Q: What surface does this nanobody cover on its target, the flagellar protein FlgN from Geobacter?

Target: MSMTLGDLLVDAERQSSLLLQEAEKLLRDLDIIADDELAQLLARRQEIVDWFQNFDVRLYDCMDGSPDAQAAVAKFRICQKETMERILEIDAMTVALAKGRLASIGDALAACAKEAKVLSAYGETVGGTRRHRLDSVL

Starting nanobody: QVQLQESGGGLVQAGGSLRLSCAVSGISVSRLASYWYRQAPGKQRELVAIILRPGNTAYADSAKGRFTISRDNTKNTVYLQMDNLKPEDTAVYYCNARDPDGDYWGQGTQVTVSS

Modelled complex:
Amino acid sequence: MSMTLGDLLVDAERQSSLLLQEAEKLLRDLDIIADDELAQLLARRQEIVDWFQNFDVRLYDCMDGSPDAQAAVAKFRICQKETMERILEIDAMTVALAKGRLASIGDALAACAKEAKVLSAYGETVGGTRRHRLDSVL
Amino acid sequence: QVQLQESGGGLVQAGGSLRLSCAVSGISVSRLASYWYRQAPGKQRELVAIILRPGNTAYADSAKGRFTISRDNTKNTVYLQMDNLKPEDTAVYYCNARDPDGDYWGQGTQVTVSS
Repeated sequence: MSMTLGDLLVDAERQSSLLLQEAEKLLRDLDIIADDELAQLLARRQEIVDWFQNFDVRLYDCMDGSPDAQAAVAKFRICQKETMERILEIDAMTVALAKGRLASIGDALAACAKEAKVLSAYGETVGGTRRHRLDSVL
Repeated sequence: QVQLQESGGGLVQAGGSLRLSCAVSGISVSRLASYWYRQAPGKQRELVAIILRPGNTAYADSAKGRFTISRDNTKNTVYLQMDNLKPEDTAVYYCNARDPDGDYWGQGTQVTVSS
């Protein structure tokens, strides 16, 4: 049995709402989310993205060409664009927070490597005749 | 028991500034991810700014360049500095904070920006 245009649009709106909820949840929980819950969240997001695969073809197959059908699709596309723009903004915030955390870890590791280099330079200075690279330590 | 209390709202002319405060009791603010939300009449509540436990921050597009979230561990308080305010910023502003055990909300503070 063929899916009606109305049924397809309702399903698409539900999928978009779920994707927004998942984006909001990740942003709010980023600092505390457990690894297994993160993996499940990303898998649910992927399922929603996969649901939209070939959506334009399915939409075209449901349309009867009437003005009412065209108006319903036009309204749907406006709401969908708004929802997707919100998701993109939320995801950009999530990425910014994640990158900030990664940069902080990188700074800490660089500080550890600098300290190890200082200790190595003391060993070389005591035992070696090299004169050229104290300027790379500190 | 963890409690959040907002203050600093009020009436301000467009172009003005306000600083909102969220006083935290029952837990150190350094152990919380903290958030500011706002809700204008007839609108859905929207996230404005985030500060995570390590101190990194993010902002909604409507707030970038004008609003700054910060945290003072000594006063156990989260702040939202709001500059160059616009009538569109009129809303109830809510402090929200989270840890693994809970999701904590303040009662909100009204910000009204006149044109």

A: It covers a mostly helical face, where a hydrophobic patch of Leu27, Met93 and Leu97 is bordered by charged residues, including Arg28, Asp29, Asp31 and Arg101. Numbering is sequential along each chain, with no antibody scheme. Every structure and outcome here is a computational prediction, not a measurement.

Q: What does N96H do in the binder's CDR3?

A: The modelled interaction stays about the same, so the change is not kept. Asn96 hydrogen-bonds to target Arg28, whereas histidine finds no steady partner, and binder Asp103 loses its salt bridge to that arginine. A new contact between binder Ala33 and target Asp31 may compensate.

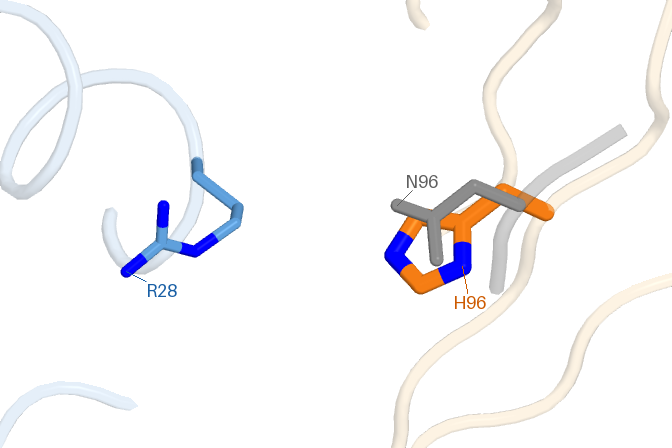
N96H beside target Arg28, with the old side chain gray, the new one orange and the target blue. In every panel, a dashed line is a polar contact in that particular model; the text counts only contacts that most of the models share.

Q: And Y59M, in CDR2?

A: Predicted strength is essentially unchanged, and the starting design stays. Tyrosine and methionine both only graze target Met93.

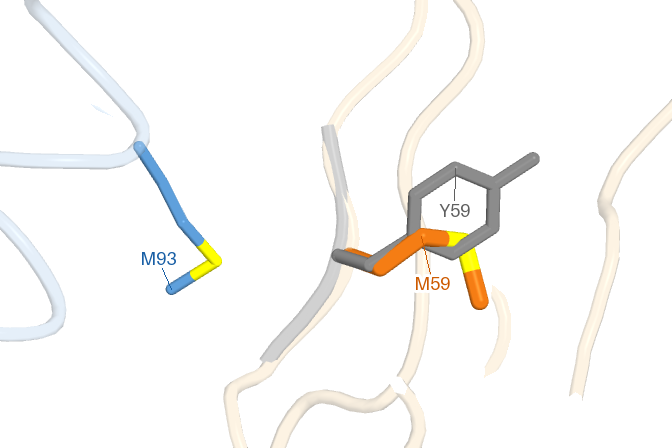
Y59M beside target Met93.

Q: What about R53L, T57L and A58M together in CDR2?

A: The modelled interaction gets much weaker. Binder Arg53 had a salt bridge and hydrogen bonds to target Asp31, Thr57 skimmed target Leu97, and Ala58 rested on the hydrophobic patch. The mutant cannot be placed reliably, so lost charge pairing and crowding at 58 are only possible causes.

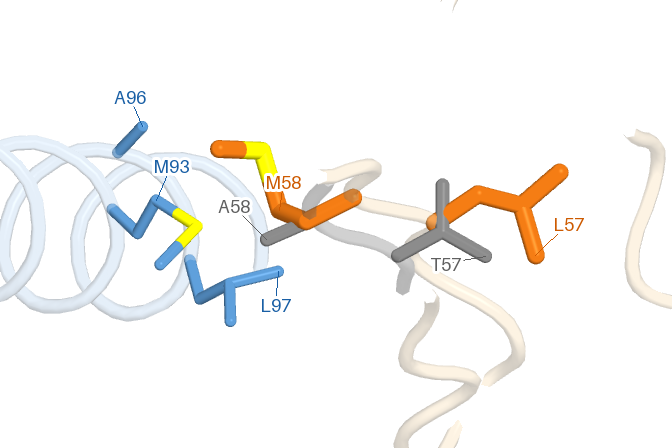
A58M and T57L with target Met93, Ala96 and Leu97.

Q: How does R53Y fare with R98F in CDR3?

A: This pair greatly weakens the modelled interaction. The two arginines formed salt bridges with target Asp31 and Asp29 respectively, which neutral rings cannot replace. No dependable arrangement emerges, and neither change can be singled out.

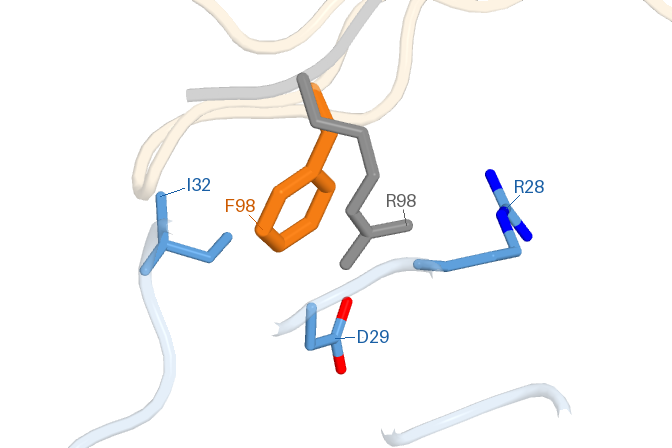
R98F laid onto the earlier design's pose, with target Arg28, Asp29 and Ile32.

Q: And R53I with P100E?

A: Again the modelled interaction is far weaker, and the binder's placement is uncertain. Isoleucine cannot pair with target Asp31, while glutamate adds negative charge where CDR3's Pro100 brushed target Ile32. All three mutants lacking Arg53 fare poorly, suggesting that it matters, though each carries other changes.

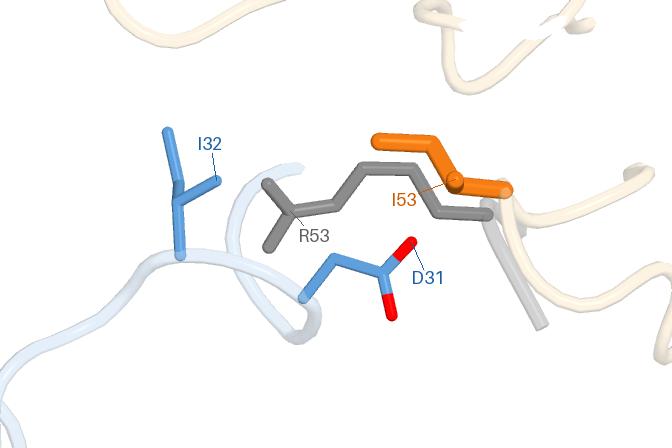
R53I with target Asp31 and Ile32.

Q: What happens with A58S and R98W?

A: The modelled interaction weakens sharply, leaving no trustworthy complex to inspect. Serine brings a polar group to where alanine met target Met93 and Leu97, and tryptophan cannot keep the salt bridge to target Asp29. Either could contribute.

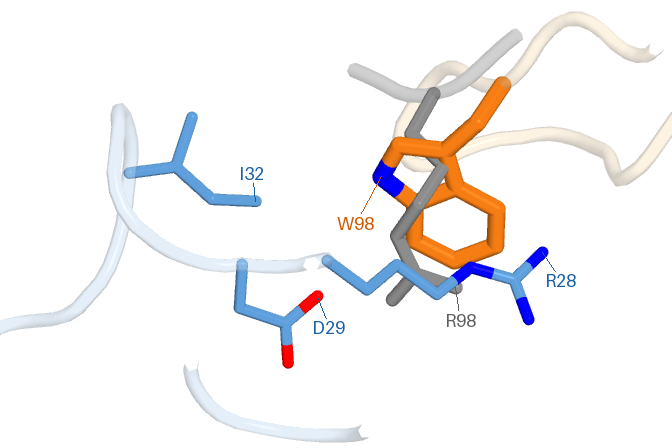
R98W with target Arg28, Asp29 and Ile32.

Q: What about L52D and P54R in CDR2?

A: The modelled interaction gets stronger, making this the best design so far. Asp52 lies against target Asp31, as leucine did, and Arg54 sits near target Arg101, which proline touched. Binder Ala33 gains contact with Asp31, while binder Asn56 loses its hydrogen bond to the backbone of target Leu97. Both changes bring like charges together, so the contacts do not readily explain the gain.

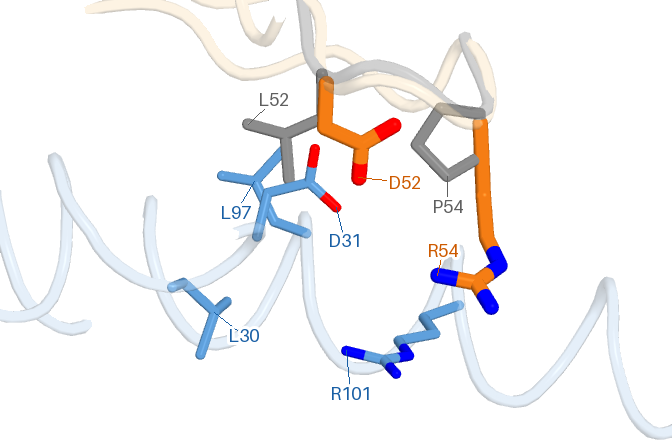
L52D and P54R with target Leu30, Asp31, Leu97 and Arg101.

Q: What does I50D do to that design?

A: It makes the modelled interaction much weaker, with no convincing placement. Ile50 in CDR2 sat against target Leu27 and Leu97, and burying a charge between those leucines is probably costly.

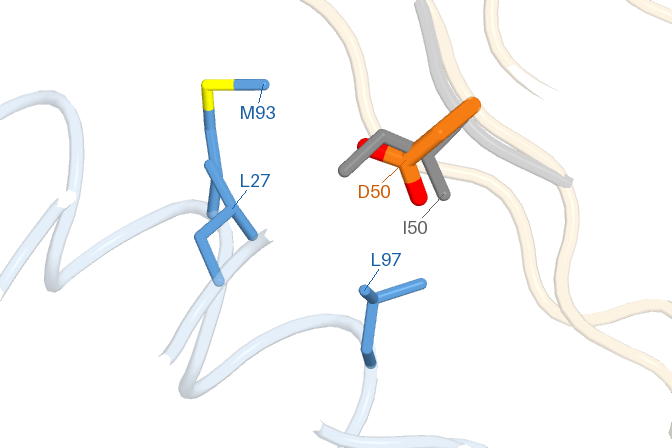
I50D laid onto the earlier design's pose, with target Leu27, Met93 and Leu97.

Q: And Y35P, in CDR1?

A: The modelled interaction becomes much stronger, and Y35P is carried forward. Tyr35 leaned on target Arg28 and hydrogen-bonded to its backbone, whereas proline hardly reaches it. Binder Ala33 now shifts its contact from target Asp31 to Arg28, and binder Arg53 switches a hydrogen bond from the backbone of Asp31 to that of Arg28. Removing the bulky ring may let these neighbours settle more favorably.

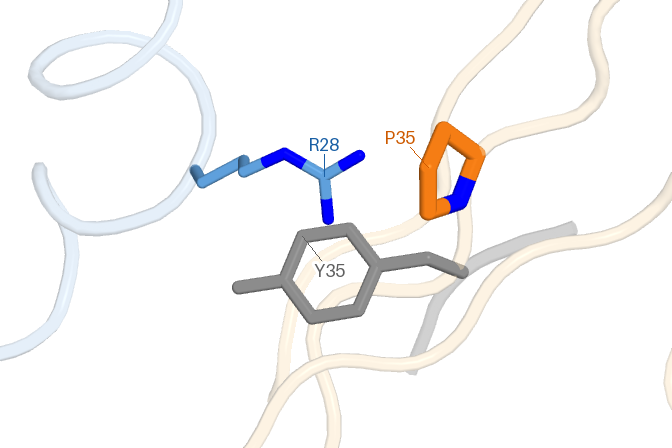
Y35P beside target Arg28.

Q: How about P35W with Y59L?

A: Against the best design so far, the modelled interaction is far weaker. Trp35 presses on target Leu27 and Arg28, but binder Ala33 and Arg53 lose their new links to Arg28. Leu59, like tyrosine, only skims target Met93, so bulk at 35 is the likelier cause.

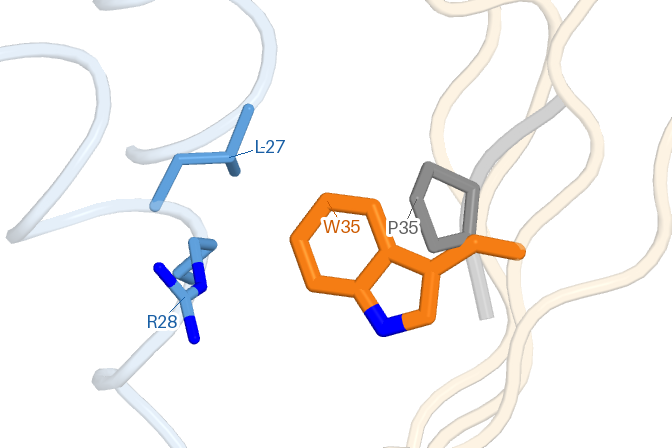
P35W with target Leu27 and Arg28.

Q: And P35R with N56D?

A: This mutant also has a much weaker modelled interaction. Arg35 hydrogen-bonds to the backbone of target Arg28, and Asp56 in CDR2 keeps a contact with target Gly100 while adding a hydrogen bond to the backbone of Arg101. However, binder Ala33 and Tyr37 lose their hold on Arg28. A large residue at 35 may again displace its neighbours, though N56D could share the blame.

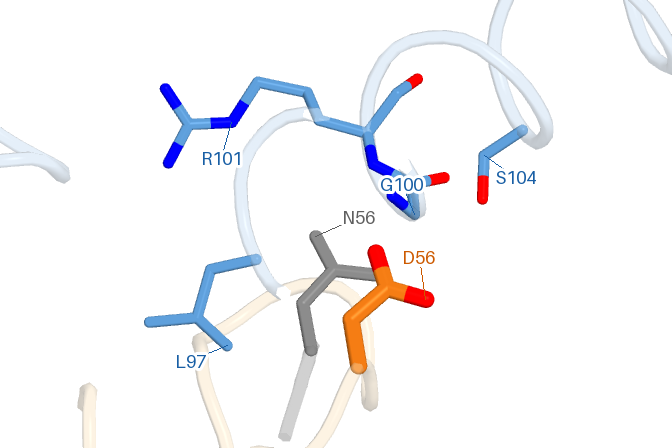
N56D with target Leu97, Gly100, Arg101 and Ser104.

Q: What comes of I50W and R54N?

A: A large drop in the strength of the modelled interaction, with no reliable structure. Tryptophan may be too big for isoleucine's place against target Leu27 and Leu97, but replacing Arg54, which touched target Asp31 and Arg101, could also matter.

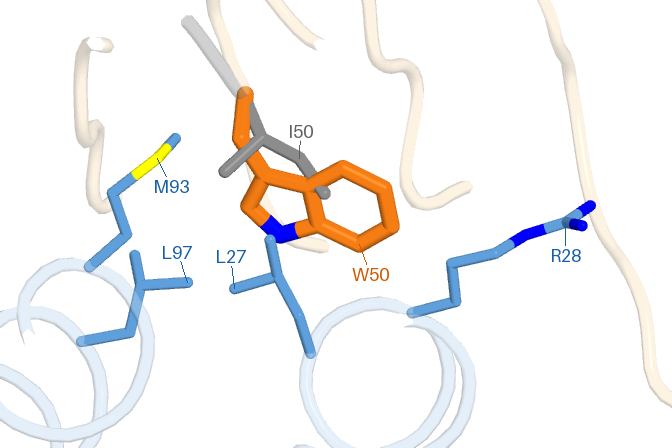
I50W with target Leu27, Arg28, Met93 and Leu97.

Q: What about S28T, N56I and D99N?

A: The modelled interaction strengthens, and all three are kept. Where Asn56 touched target Gly100, isoleucine also reaches Leu97 and Arg101. Binder positions 28 in CDR1 and 99 in CDR3 make no steady target contact before or after. Broader nonpolar contact at 56 is therefore a plausible cause, although no mutant isolates it.

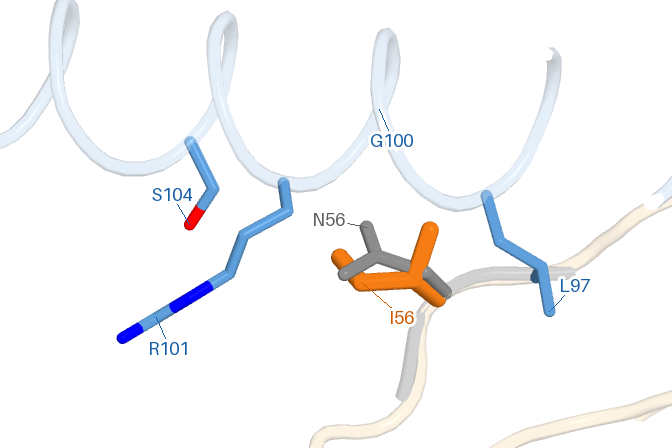
N56I with target Leu97, Gly100, Arg101 and Ser104.

Q: What does Y59F do?

A: It leaves the modelled interaction about level and is not adopted. With or without its hydroxyl, the ring scarcely meets target Met93.

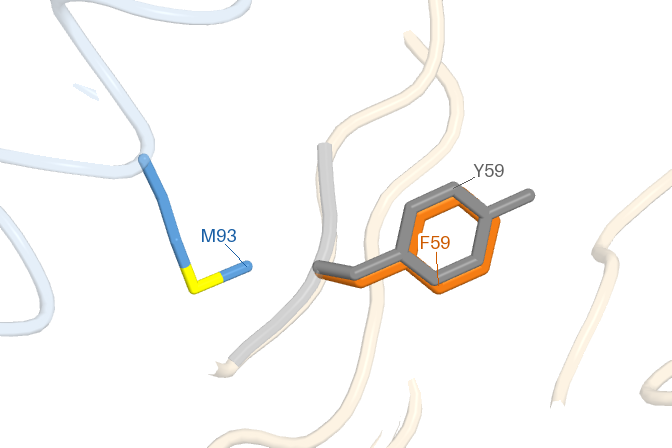
Y59F beside target Met93.

Q: And Y59F combined with A58S?

A: The modelled interaction gets weaker. Ser58 keeps alanine's contacts with target Met93 and Leu97 and adds a hydrogen bond to the Met93 backbone. Since Y59F alone is neutral, serine is the likely cause, perhaps because that bond does not repay stripping water from its hydroxyl.

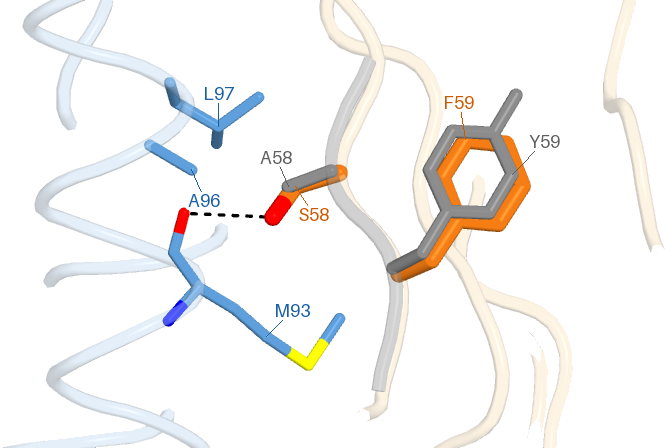
A58S and Y59F with target Met93, Ala96 and Leu97.

Q: How does A58V with Y59S compare?

A: Its modelled interaction is far weaker than that of the best design so far. Val58 still touches target Met93 and Leu97, and Ser59 remains marginal. Yet binder Ile50 trades target Leu97 for Arg28, which loses its contacts with binder Ala33 and Tyr37. Valine's extra bulk may shift the interface, though losing the ring at 59 could too.

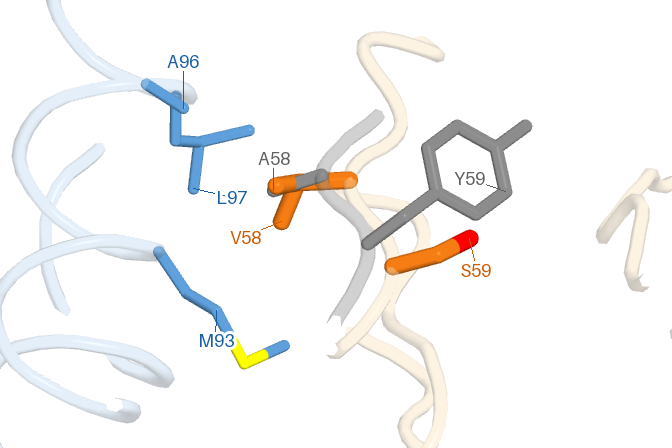
A58V and Y59S with target Met93, Ala96 and Leu97.

Q: And A33G with R54L?

A: The modelled interaction weakens greatly. Gly33 in CDR1 gives up alanine's contact with target Arg28 and just brushes Asp31, while Leu54 stays against target Arg101 without the like charge. Binder Arg53 also loses contacts with target Arg28, Asp29 and Ile32. Alanine's methyl group may support that arrangement, but the two changes cannot be separated.

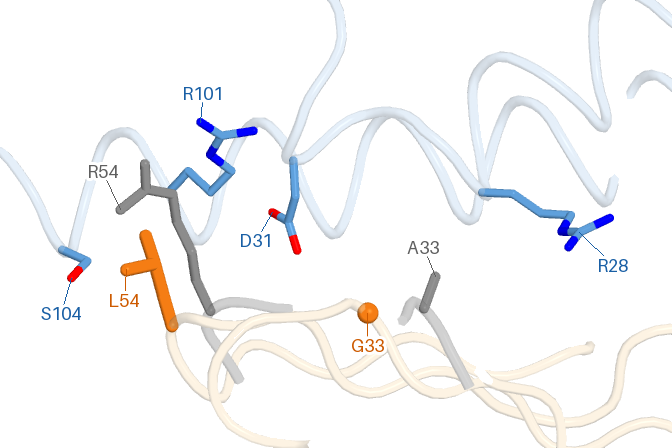
R54L and A33G with target Arg28, Asp31, Arg101 and Ser104.

Q: Which design is best overall?

A: The one carrying S28T, Y35P, L52D, P54R, N56I and D99N. Its modelled interaction is much stronger than the starting nanobody's, and its interface is predicted with confidence.

Final nanobody: QVQLQESGGGLVQAGGSLRLSCAVSGITVSRLASPWYRQAPGKQRELVAIIDRRGITAYADSAKGRFTISRDNTKNTVYLQMDNLKPEDTAVYYCNARNPDGDYWGQGTQVTVSS

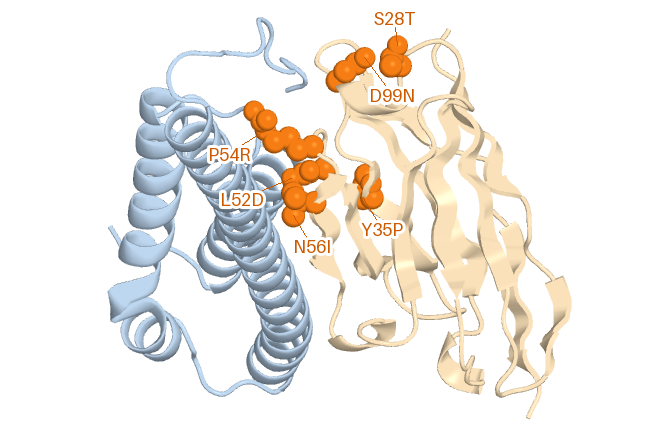
The whole final complex, with the target pale blue, the binder pale orange and side chains that differ from the start as orange spheres.

Q: What does this target want from a binder?

A: The predictions favor nonpolar cover for target Leu27, Met93 and Leu97, supplied by binder Leu47, Ile50, Ile56 and a small Ala58. Target Arg28 is surrounded by binder Ala33 and Arg98, with hydrogen bonds from Tyr37 and Asn96, and a compact proline is preferred at nearby position 35. Binder Arg53 supplies positive charge to target Asp29 and Asp31, while framework Gln44 and Asp61 hydrogen-bond to target Arg86 and Glu89 respectively. Binder Asp52 and Arg54 are favored as a pair for unclear reasons, and position 59 tolerates methionine or phenylalanine.

The predictions argue against aspartate at binder position 50 and, less directly because changes came together, against replacing Arg53 or Arg98, bulk at 35 or 50, and larger or polar residues at 58. They appear to favor a close overall fit more than an added hydrogen bond.